# Fitting a nanobody to a helical surface

Helices use most of their backbone hydrogen bonds internally, so a binder must largely recognize their side chains, covering the greasy ones without stranding the polar ones. That was the problem posed by this target, a bacterial four helix bundle protein.

Target sequence: MAAIRSYRDLIVWQEAISLAKSVYKLSANFPRREVYGLTSQIRRASISIPSNIAEGLARNSTREYLRFVSIALGSLAELETQLCLSVELEFCTQQQVDPVLKIAEILGRRIHALQSSLNAKVE

Starting nanobody: QLQLVESGGGLVQAGGSLRLSCTASGSTYAMGWFRQGPGKEREFVASISVIVGTTYYVDSVKGRFTISRDNAKNTLYLQMNSLKSEDTAVYYCAAAIEDSGGIWSHWGKGTRVTVSS

Backbone model:
């Protein structure tokens, strides 16, 4: 069945969009001096995750899709680092960050599952 | 084998409401609703992550439809309010299991919703 016609139908893409929305909401509390600093960087990392999933699916190649999934995982790690840093810099509290980190952790498991599935197909 | 059984479809006038249900026979990590209107391809409507509860909606139903889940009954719901004629479709319950690689792997047989003018 042709149920998946675009990346918009992918669960991992939908979850990645939700994570990005949470990051935008959280980073709205960062100091204004960070507009071109951590705020910009954390938002870019959060956008990169769904963007790379979408681009990977759009490629007509399992090997290419796997490459873009790997890039998405890298951006997720970058985002998690930036979330931890935002607490260390006192731009937000651990309590504010924890829900966002929970979404990121679950998304990470889902993207790893996708990666494993794609690796099985390449060989 | 995971089975999904939908119910709650029917005929309703525009502006009215319906509640769809879908019972799953086993574990899922996400559940969702798709629909297929007359002469159209199946399209995504809404989804929910079972563990976190985050939801996602297609733009055309935001503010009108609410997806929810009763974990004790292993049942997914779609509350559809302010129904429009363009919401007329067969609605399918879908689920993803851990091994599905982030795709919708299991599907119900569908329940028909008809919205009359």
């Amino acid at each position: 069945m042709a149920a998946i016609r675009s990346y918009r139908d992918l669960i991992v893409w939908q979850e990645a969009i939700s994570l990005a929305k949470s990051v935008y909401k959280l980073s709205a509390n960062f100091p204004r001096r960070e507009v071109y600093g951590l705020t910009s960087q954390i938002r870019r990392a959060s956008i990169s995750i769904p963007s790379n999933i979408a681009e990977g699916l759009a490629r007509n190649s399992t090997r290419e899709y796997l490459r873009f999934v790997s890039i998405a995982l890298g951006s997720l790690a970058e985002l998690e680092t930036q979330l931890c840093l935002s607490v260390e810099l006192e731009f937000c509290t651990q309590q504010q960050v924890d829900p966002v980190l929970k979404i990121a952790e679950i998304l990470g498991r889902r993207i790893h599952a996708l990666q494993s599935s794609l690796n099985a197909k390449v060989e | 084998q995971l089975q999904l059984v939908e119910s709650g479809g029917g005929l309703v006038q525009a502006g009215g409401s319906l509640r769809l249900s879908c019972t799953a026979s086993g574990s899922t990590y996400a559940m969702g609703w798709f629909r297929q209107g007359p002469g159209k391809e199946r399209e995504f409507v809404a989804s929910i992550s079972v563990i976190v509860g985050t939801t996602y909606y297609v733009d055309s139903v935001k503010g009108r439809f609410t997806i929810s889940r009763d974990n004790a009954k292993n049942t997914l719901y779609l509350q559809m309010n302010s129904l429009k004629s363009e919401d007329t479709a067969v609605y399918y319950c879908a689920a993803a299991i851990e091994d599905s690689g982030g795709i919708w792997s299991h599907w119900g047989k569908g329940t028909r919703v008809t919205v009359s003018s």

All structures and changes in binding described here were predicted, and none was measured. Each trial modified the baseline, meaning the best design so far. Numbering is sequential along each chain, without an antibody scheme, and residues belong to the nanobody unless labelled as the target's.

## The binding loops around target I11 and R110

Trial 1 placed A96S, I97T, G101P and W104Y in CDR3, the third binding loop. W104 had rested on target I11 and hydrogen-bonded to the backbone of target D9, while the others made little contact. Computed binding went down. No reliable pose emerged, leaving the cause unclear.

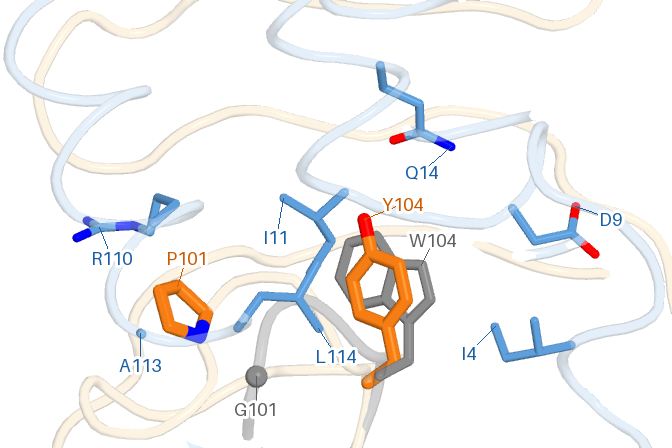
G101P and W104Y overlaid on the baseline pose near target D9, I11 and L114, with old side chains gray, new ones orange and target residues blue. These views use one predicted model apiece and draw its polar contacts as dashes; the description keeps to bonds found in a majority of the models.

Trial 2 combined G101S, G102I and W104Y. G101 had grazed target A113 and L114, and G102 had shared a backbone hydrogen bond with target I11. Predicted binding was essentially unchanged, so the baseline stayed. I102 kept that bond and reached target L114, and residue 101 gained a backbone hydrogen bond with target R110. Losses, including the bond from residue 104 to target D9, may have offset these gains.

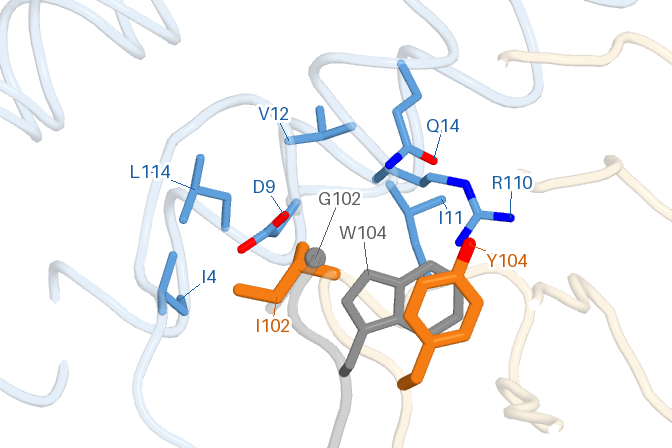
W104Y and G102I near target D9, I11 and L114.

Trial 3 made Y29F in CDR1 and I51W in CDR2. Y29 had lain against target I11 and R110, and I51 against target I106. The variant was predicted to bind worse. Without a dependable pose, the missing hydroxyl and the added bulk both remained suspects.

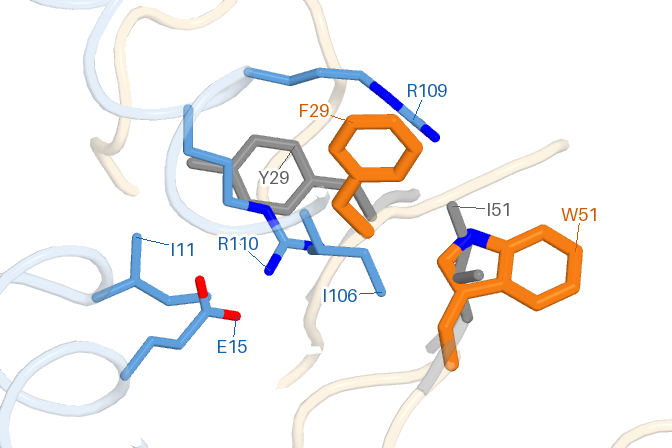
Y29F and I51W near target I11, I106 and R110.

Trial 4 introduced Y29K, Y56R, G102E and I103P. Y56 had covered target W13 and Q14, and the other three had touched target I11. The predicted effect was negative. The complex was too uncertain to blame any one substitution.

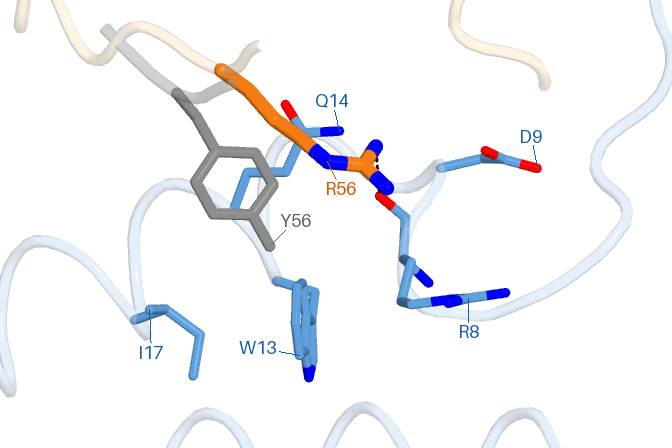
Y56R near target R8, W13 and Q14.

Trial 5 brought together Y29D, A30T, A96G and W104Y. All four original residues had contacted target I11, A96 only lightly. Computed binding went up, and this became the baseline. D29 formed a salt bridge with target R110, T30 hydrogen-bonded to target E15, and Y104 to target Q14. Since T30 and Y104 still covered target I11, the set probably helped by adding polar partners around a preserved hydrophobic contact.

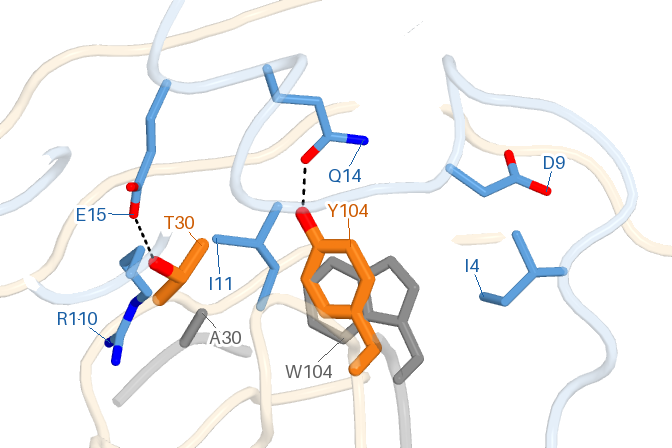
W104Y and A30T near target I11, Q14 and E15.

Trial 6 applied D29Y, T30A and G96A, restoring the original residues at positions that had touched target R110, E15 and I11. Computed binding went down sharply, with no credible pose. Only W104Y remained from trial 5, so that gain apparently required at least one of its companions.

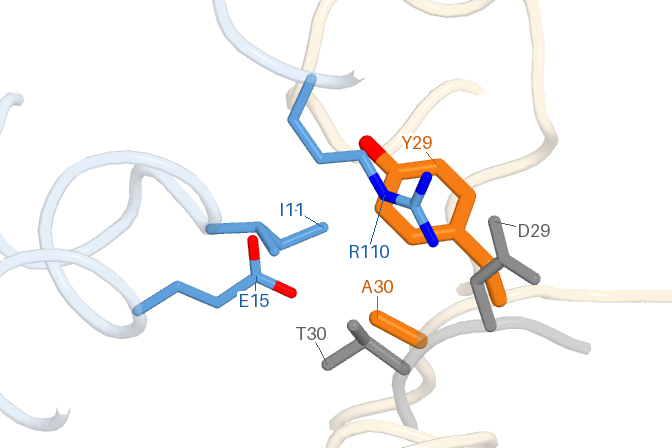
T30A and D29Y near target I11, E15 and R110.

## CDR3 and CDR2, from target L10 to E15

Trial 7 paired G102F with Y104L. G102 had bonded to the backbone of target I11, while Y104 had contacted target D9, I11 and Q14. The variant was predicted to bind far worse and could not be placed reliably. Leucine cannot supply tyrosine's hydrogen bond, although crowding by phenylalanine was another possible cause.

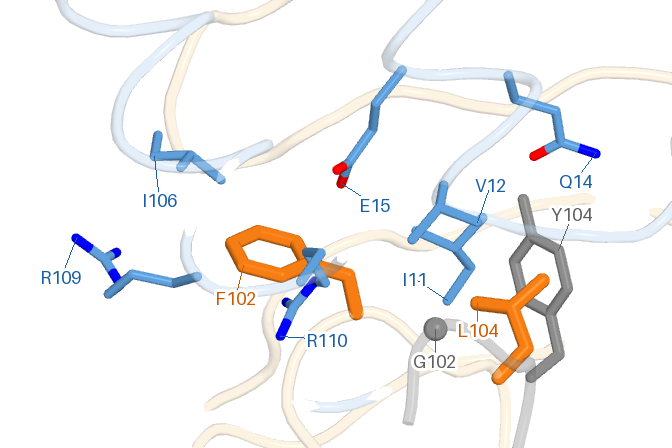
G102F and Y104L overlaid on the baseline pose near target I11, V12 and Q14.

Trial 8 changed the same positions with G102Y and Y104D, adding I51R and T54V. I51 had leaned on target I106, and T54 on target I103. The predicted effect was negative. No clear pose resulted, but putting charges where side chains had met hydrophobic surface may have been costly.

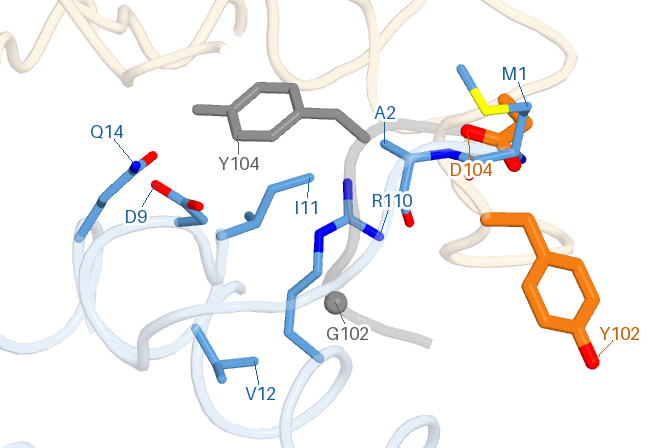
Y104D and G102Y overlaid on the baseline pose near target D9, I11 and Q14.

Trial 9 tested I97D and G101D. I97 had lacked a stable partner, and G101 had brushed target A113 and L114. Computed binding held level, and neither was kept. D101 touched target L114 and hydrogen-bonded to target S117, perhaps only repaying the cost of taking water from a carboxylate.

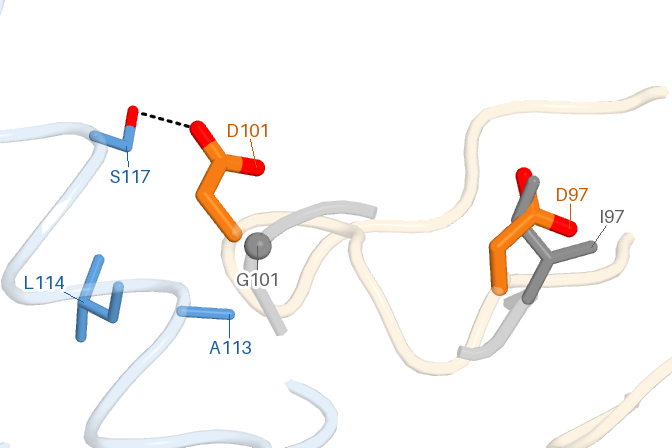
G101D and I97D with target A113, L114 and S117.

Trial 10 made S49N and I103R. S49 had made no lasting contact, and the nanobody's I103 had rested on target I4. The predicted effect was positive, and both entered the baseline. N49 hydrogen-bonded to target E15, while R103 lay along target L10 despite the nearby positive charge of target K121. Asparagine's longer reach or packing by arginine's hydrocarbon stem could explain the gain.

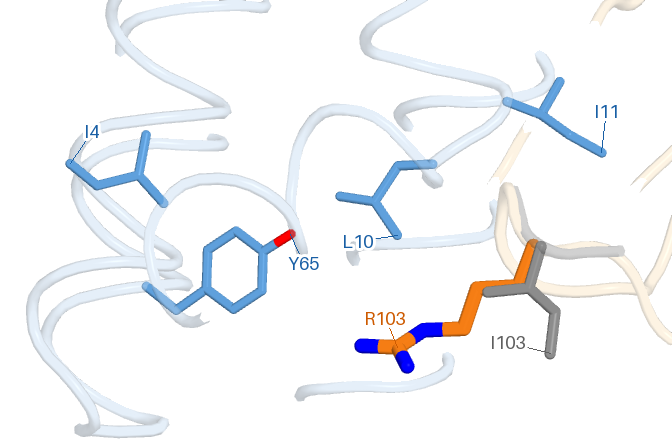
I103R near target I4, L10 and Y65.

Trial 11 combined G101D with R103F, replacing a lightly contacting glycine and the arginine on target L10. Predicted binding hardly moved, and the baseline stood. D101 formed a salt bridge with target R5, and F103 nestled among target R5, D9, L10 and L57. These contacts did not explain the neutral result.

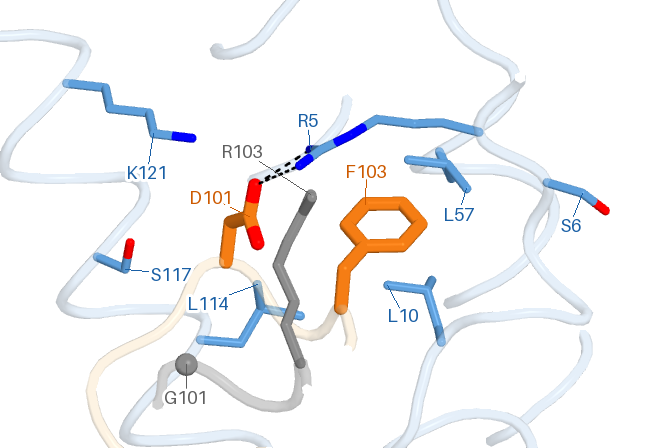
R103F and G101D near target R5, L10 and L57.

Trial 12 introduced G96K and S100M where two small residues had skimmed target I11. Computed binding went down steeply. No trustworthy pose emerged; the longer side chains may have crowded the interface or reshaped CDR3.

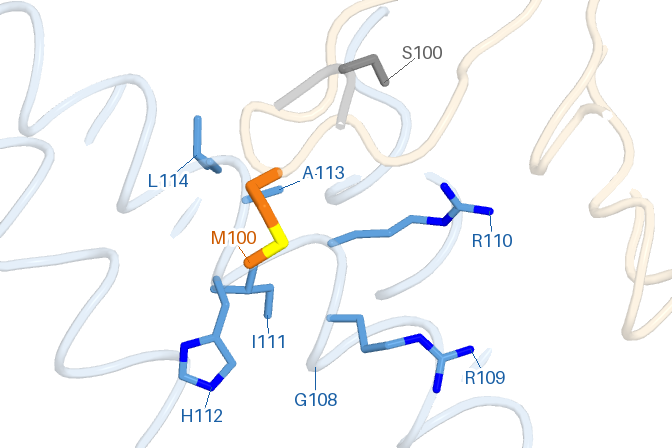
S100M overlaid on the baseline pose near target R110, A113 and L114.

## The side chains facing target Q14, E15 and R110

Trial 13 made D29M, Y56Q and Y104H. D29 had paired with target R110, Y56 had covered target W13, Q14 and I17, and Y104 had bonded to target Q14. The predicted effect was strongly negative, and the pose was uncertain. Giving up a salt bridge and two tyrosine surfaces together was plausibly too costly.

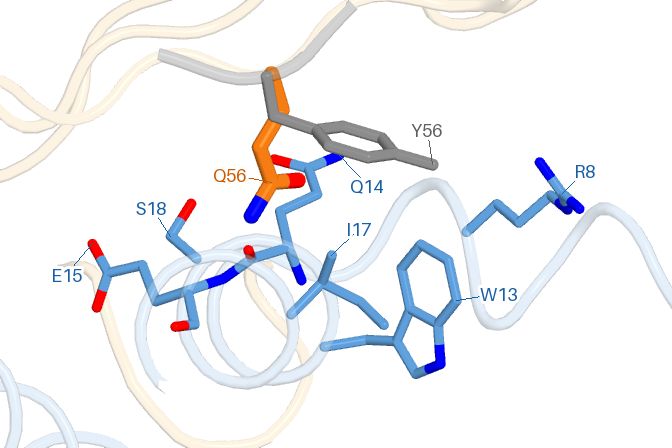
Y56Q overlaid on the baseline pose near target W13, Q14 and I17.

Trial 14 combined T30I, N49F, Y56S and R103L. T30 and N49 had both bonded to target E15, while Y56 had touched target W13 and R103 target L10. This design was predicted to bind much worse. It lacked a convincing pose, but leaving the glutamate beside side chains unable to donate hydrogen bonds was one likely liability.

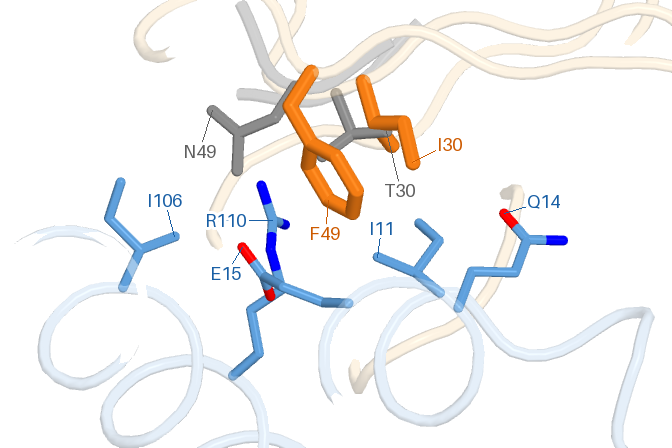
T30I and N49F near target Q14, E15 and R110.

Trial 15 tested D29W and T55K. D29 had held target R110, and T55 had grazed target S18 and K21. Computed binding stayed about the same, and neither was retained. W29 spread across target I106, R109 and R110, while K55 made little contact. Broad aromatic packing may have compensated for the salt bridge.

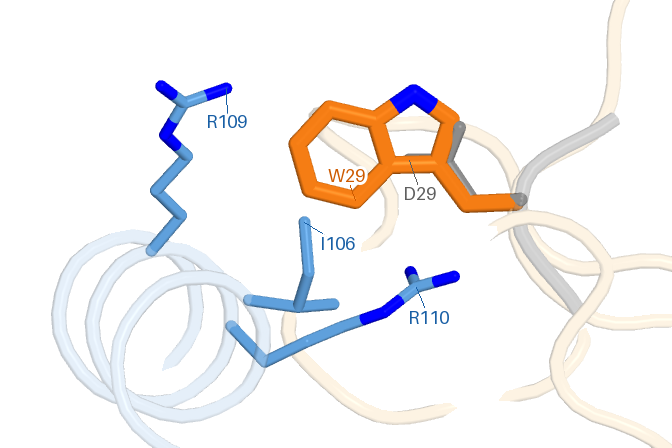
D29W near target I106, R109 and R110.

Trial 16 paired T54H with Y104F. T54 had contacted target I103, and Y104 target I11 and Q14. Computed binding went down. H54 kept its contact and added target S18, whereas F104 retained target I11 but lost Q14. The missing hydroxyl was a plausible cause, although T54H was not tested separately, and V52 and Y56 also lost contacts.

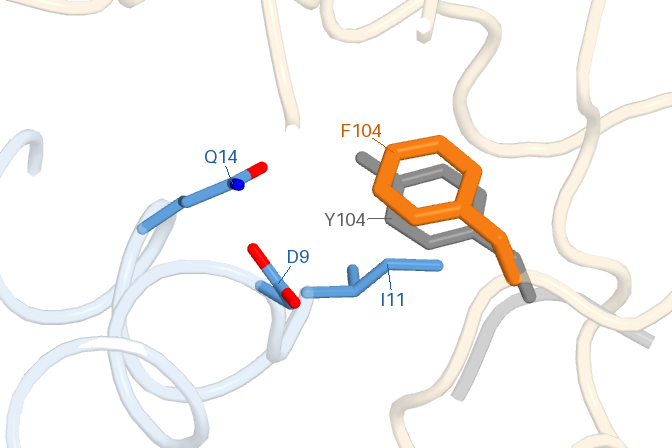
Y104F near target D9, I11 and Q14.

## CDR3 and the CDR2 flanks, from target I11 to K21

Trial 17 introduced I97T, G102I and S105K. I97 had brushed target R110, G102 had bonded to the backbone of target I11, and S105 had lacked a steady partner. The variant was predicted to bind far better and became the baseline. In a shifted pose, I102 paired its backbone with those of target I11 and V12 and packed against target V12 and L114. T97 gained a backbone hydrogen bond with target R110, while K105 found no stable contact.

Tighter backbone pairing beside hydrophobic packing probably outweighed the costs: N49 lost its bond to target E15, T30 lost one to target R110, and D29 approached the like charge of target E15. No substitution earned sole credit, since G102I and I97T had each appeared earlier in sets that brought no gain.

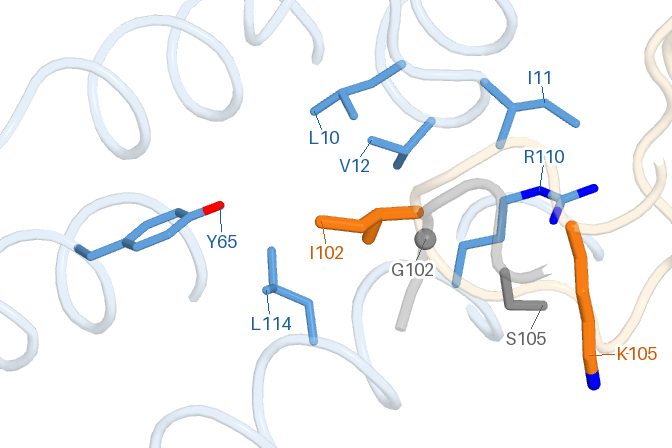
G102I and S105K with target I11, V12 and L114.

Trial 18 made S47W, T55S and R103K. S47 had hydrogen-bonded to target Q14, T55 had made a backbone hydrogen bond with target K21, and R103 had lain on target L10. The predicted effect was large and negative. K103 preserved its contact, but both bonds disappeared. W47 pressed against target Q14 and I17 while F44 lost target D9 and Q14, suggesting that the bulky ring wedged this region apart.

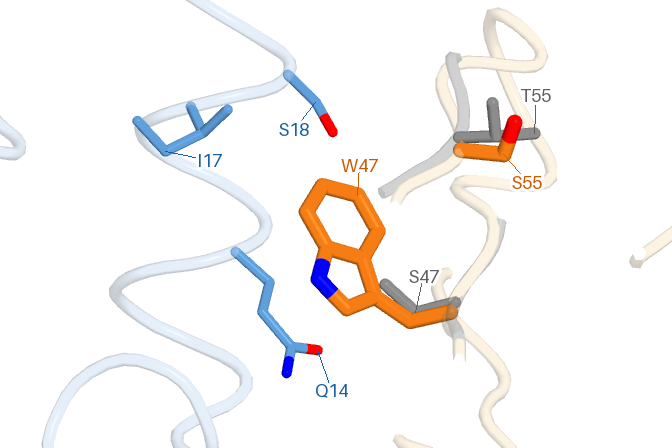
S47W and T55S near target Q14, I17 and S18.

Trial 19 combined T54K, Y56L, I102L and Y104R. T54 had engaged target S18 and K21, Y56 target W13, I102 target I11, V12 and L114, and Y104 target I11 and Q14. Computed binding went down a long way. With so many contacts altered and no reliable pose, the cause stayed unresolved.

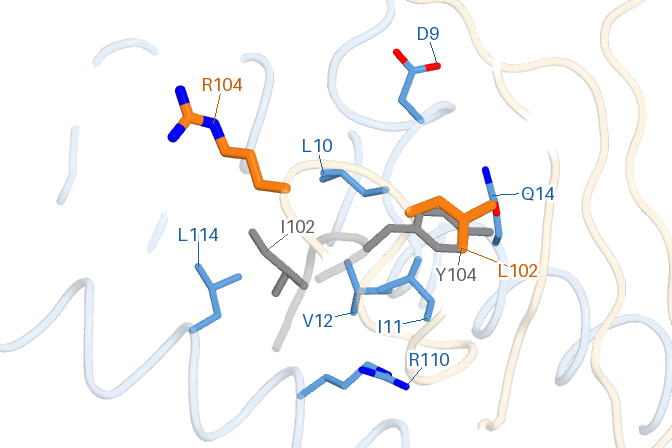
I102L and Y104R overlaid on the baseline pose near target I11, V12, Q14 and L114.

## The whole interface

The best design came from trial 17 and carried Y29D, A30T, S49N, A96G, I97T, G102I, I103R, W104Y and S105K. It was predicted to bind far better than the starting nanobody, with a confidently modelled interface.

Final sequence: QLQLVESGGGLVQAGGSLRLSCTASGSTDTMGWFRQGPGKEREFVASINVIVGTTYYVDSVKGRFTISRDNAKNTLYLQMNSLKSEDTAVYYCAAGTEDSGIRYKHWGKGTRVTVSS

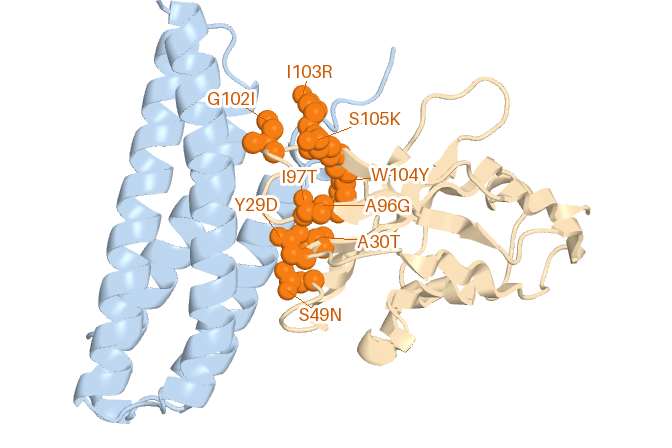
The final complex, with the target pale blue, the nanobody pale orange and the side chains that differ from the start as orange spheres.

The predictions favored a binder that covered target I11, V12 and L114 while satisfying their polar neighbours. In the best design, that meant isoleucine at 102 with its backbone paired to the target's, tyrosine at 104 for target I11 and Q14, and a small hydrogen-bond donor at 30 for target E15. Around these sat a compact serine at 47 for target Q14, an aromatic ring at 56 for target W13, and aspartate at 29 for target R110. Positions 29 and 103 also tolerated aromatic replacements.

Because substitutions always came in groups, each preference remained an inference. On that evidence, the predictions favored avoiding bulk at 47 and 96, purely hydrophobic side chains facing target E15, loss of the ring at 56, and any replacement of the tyrosine at 104.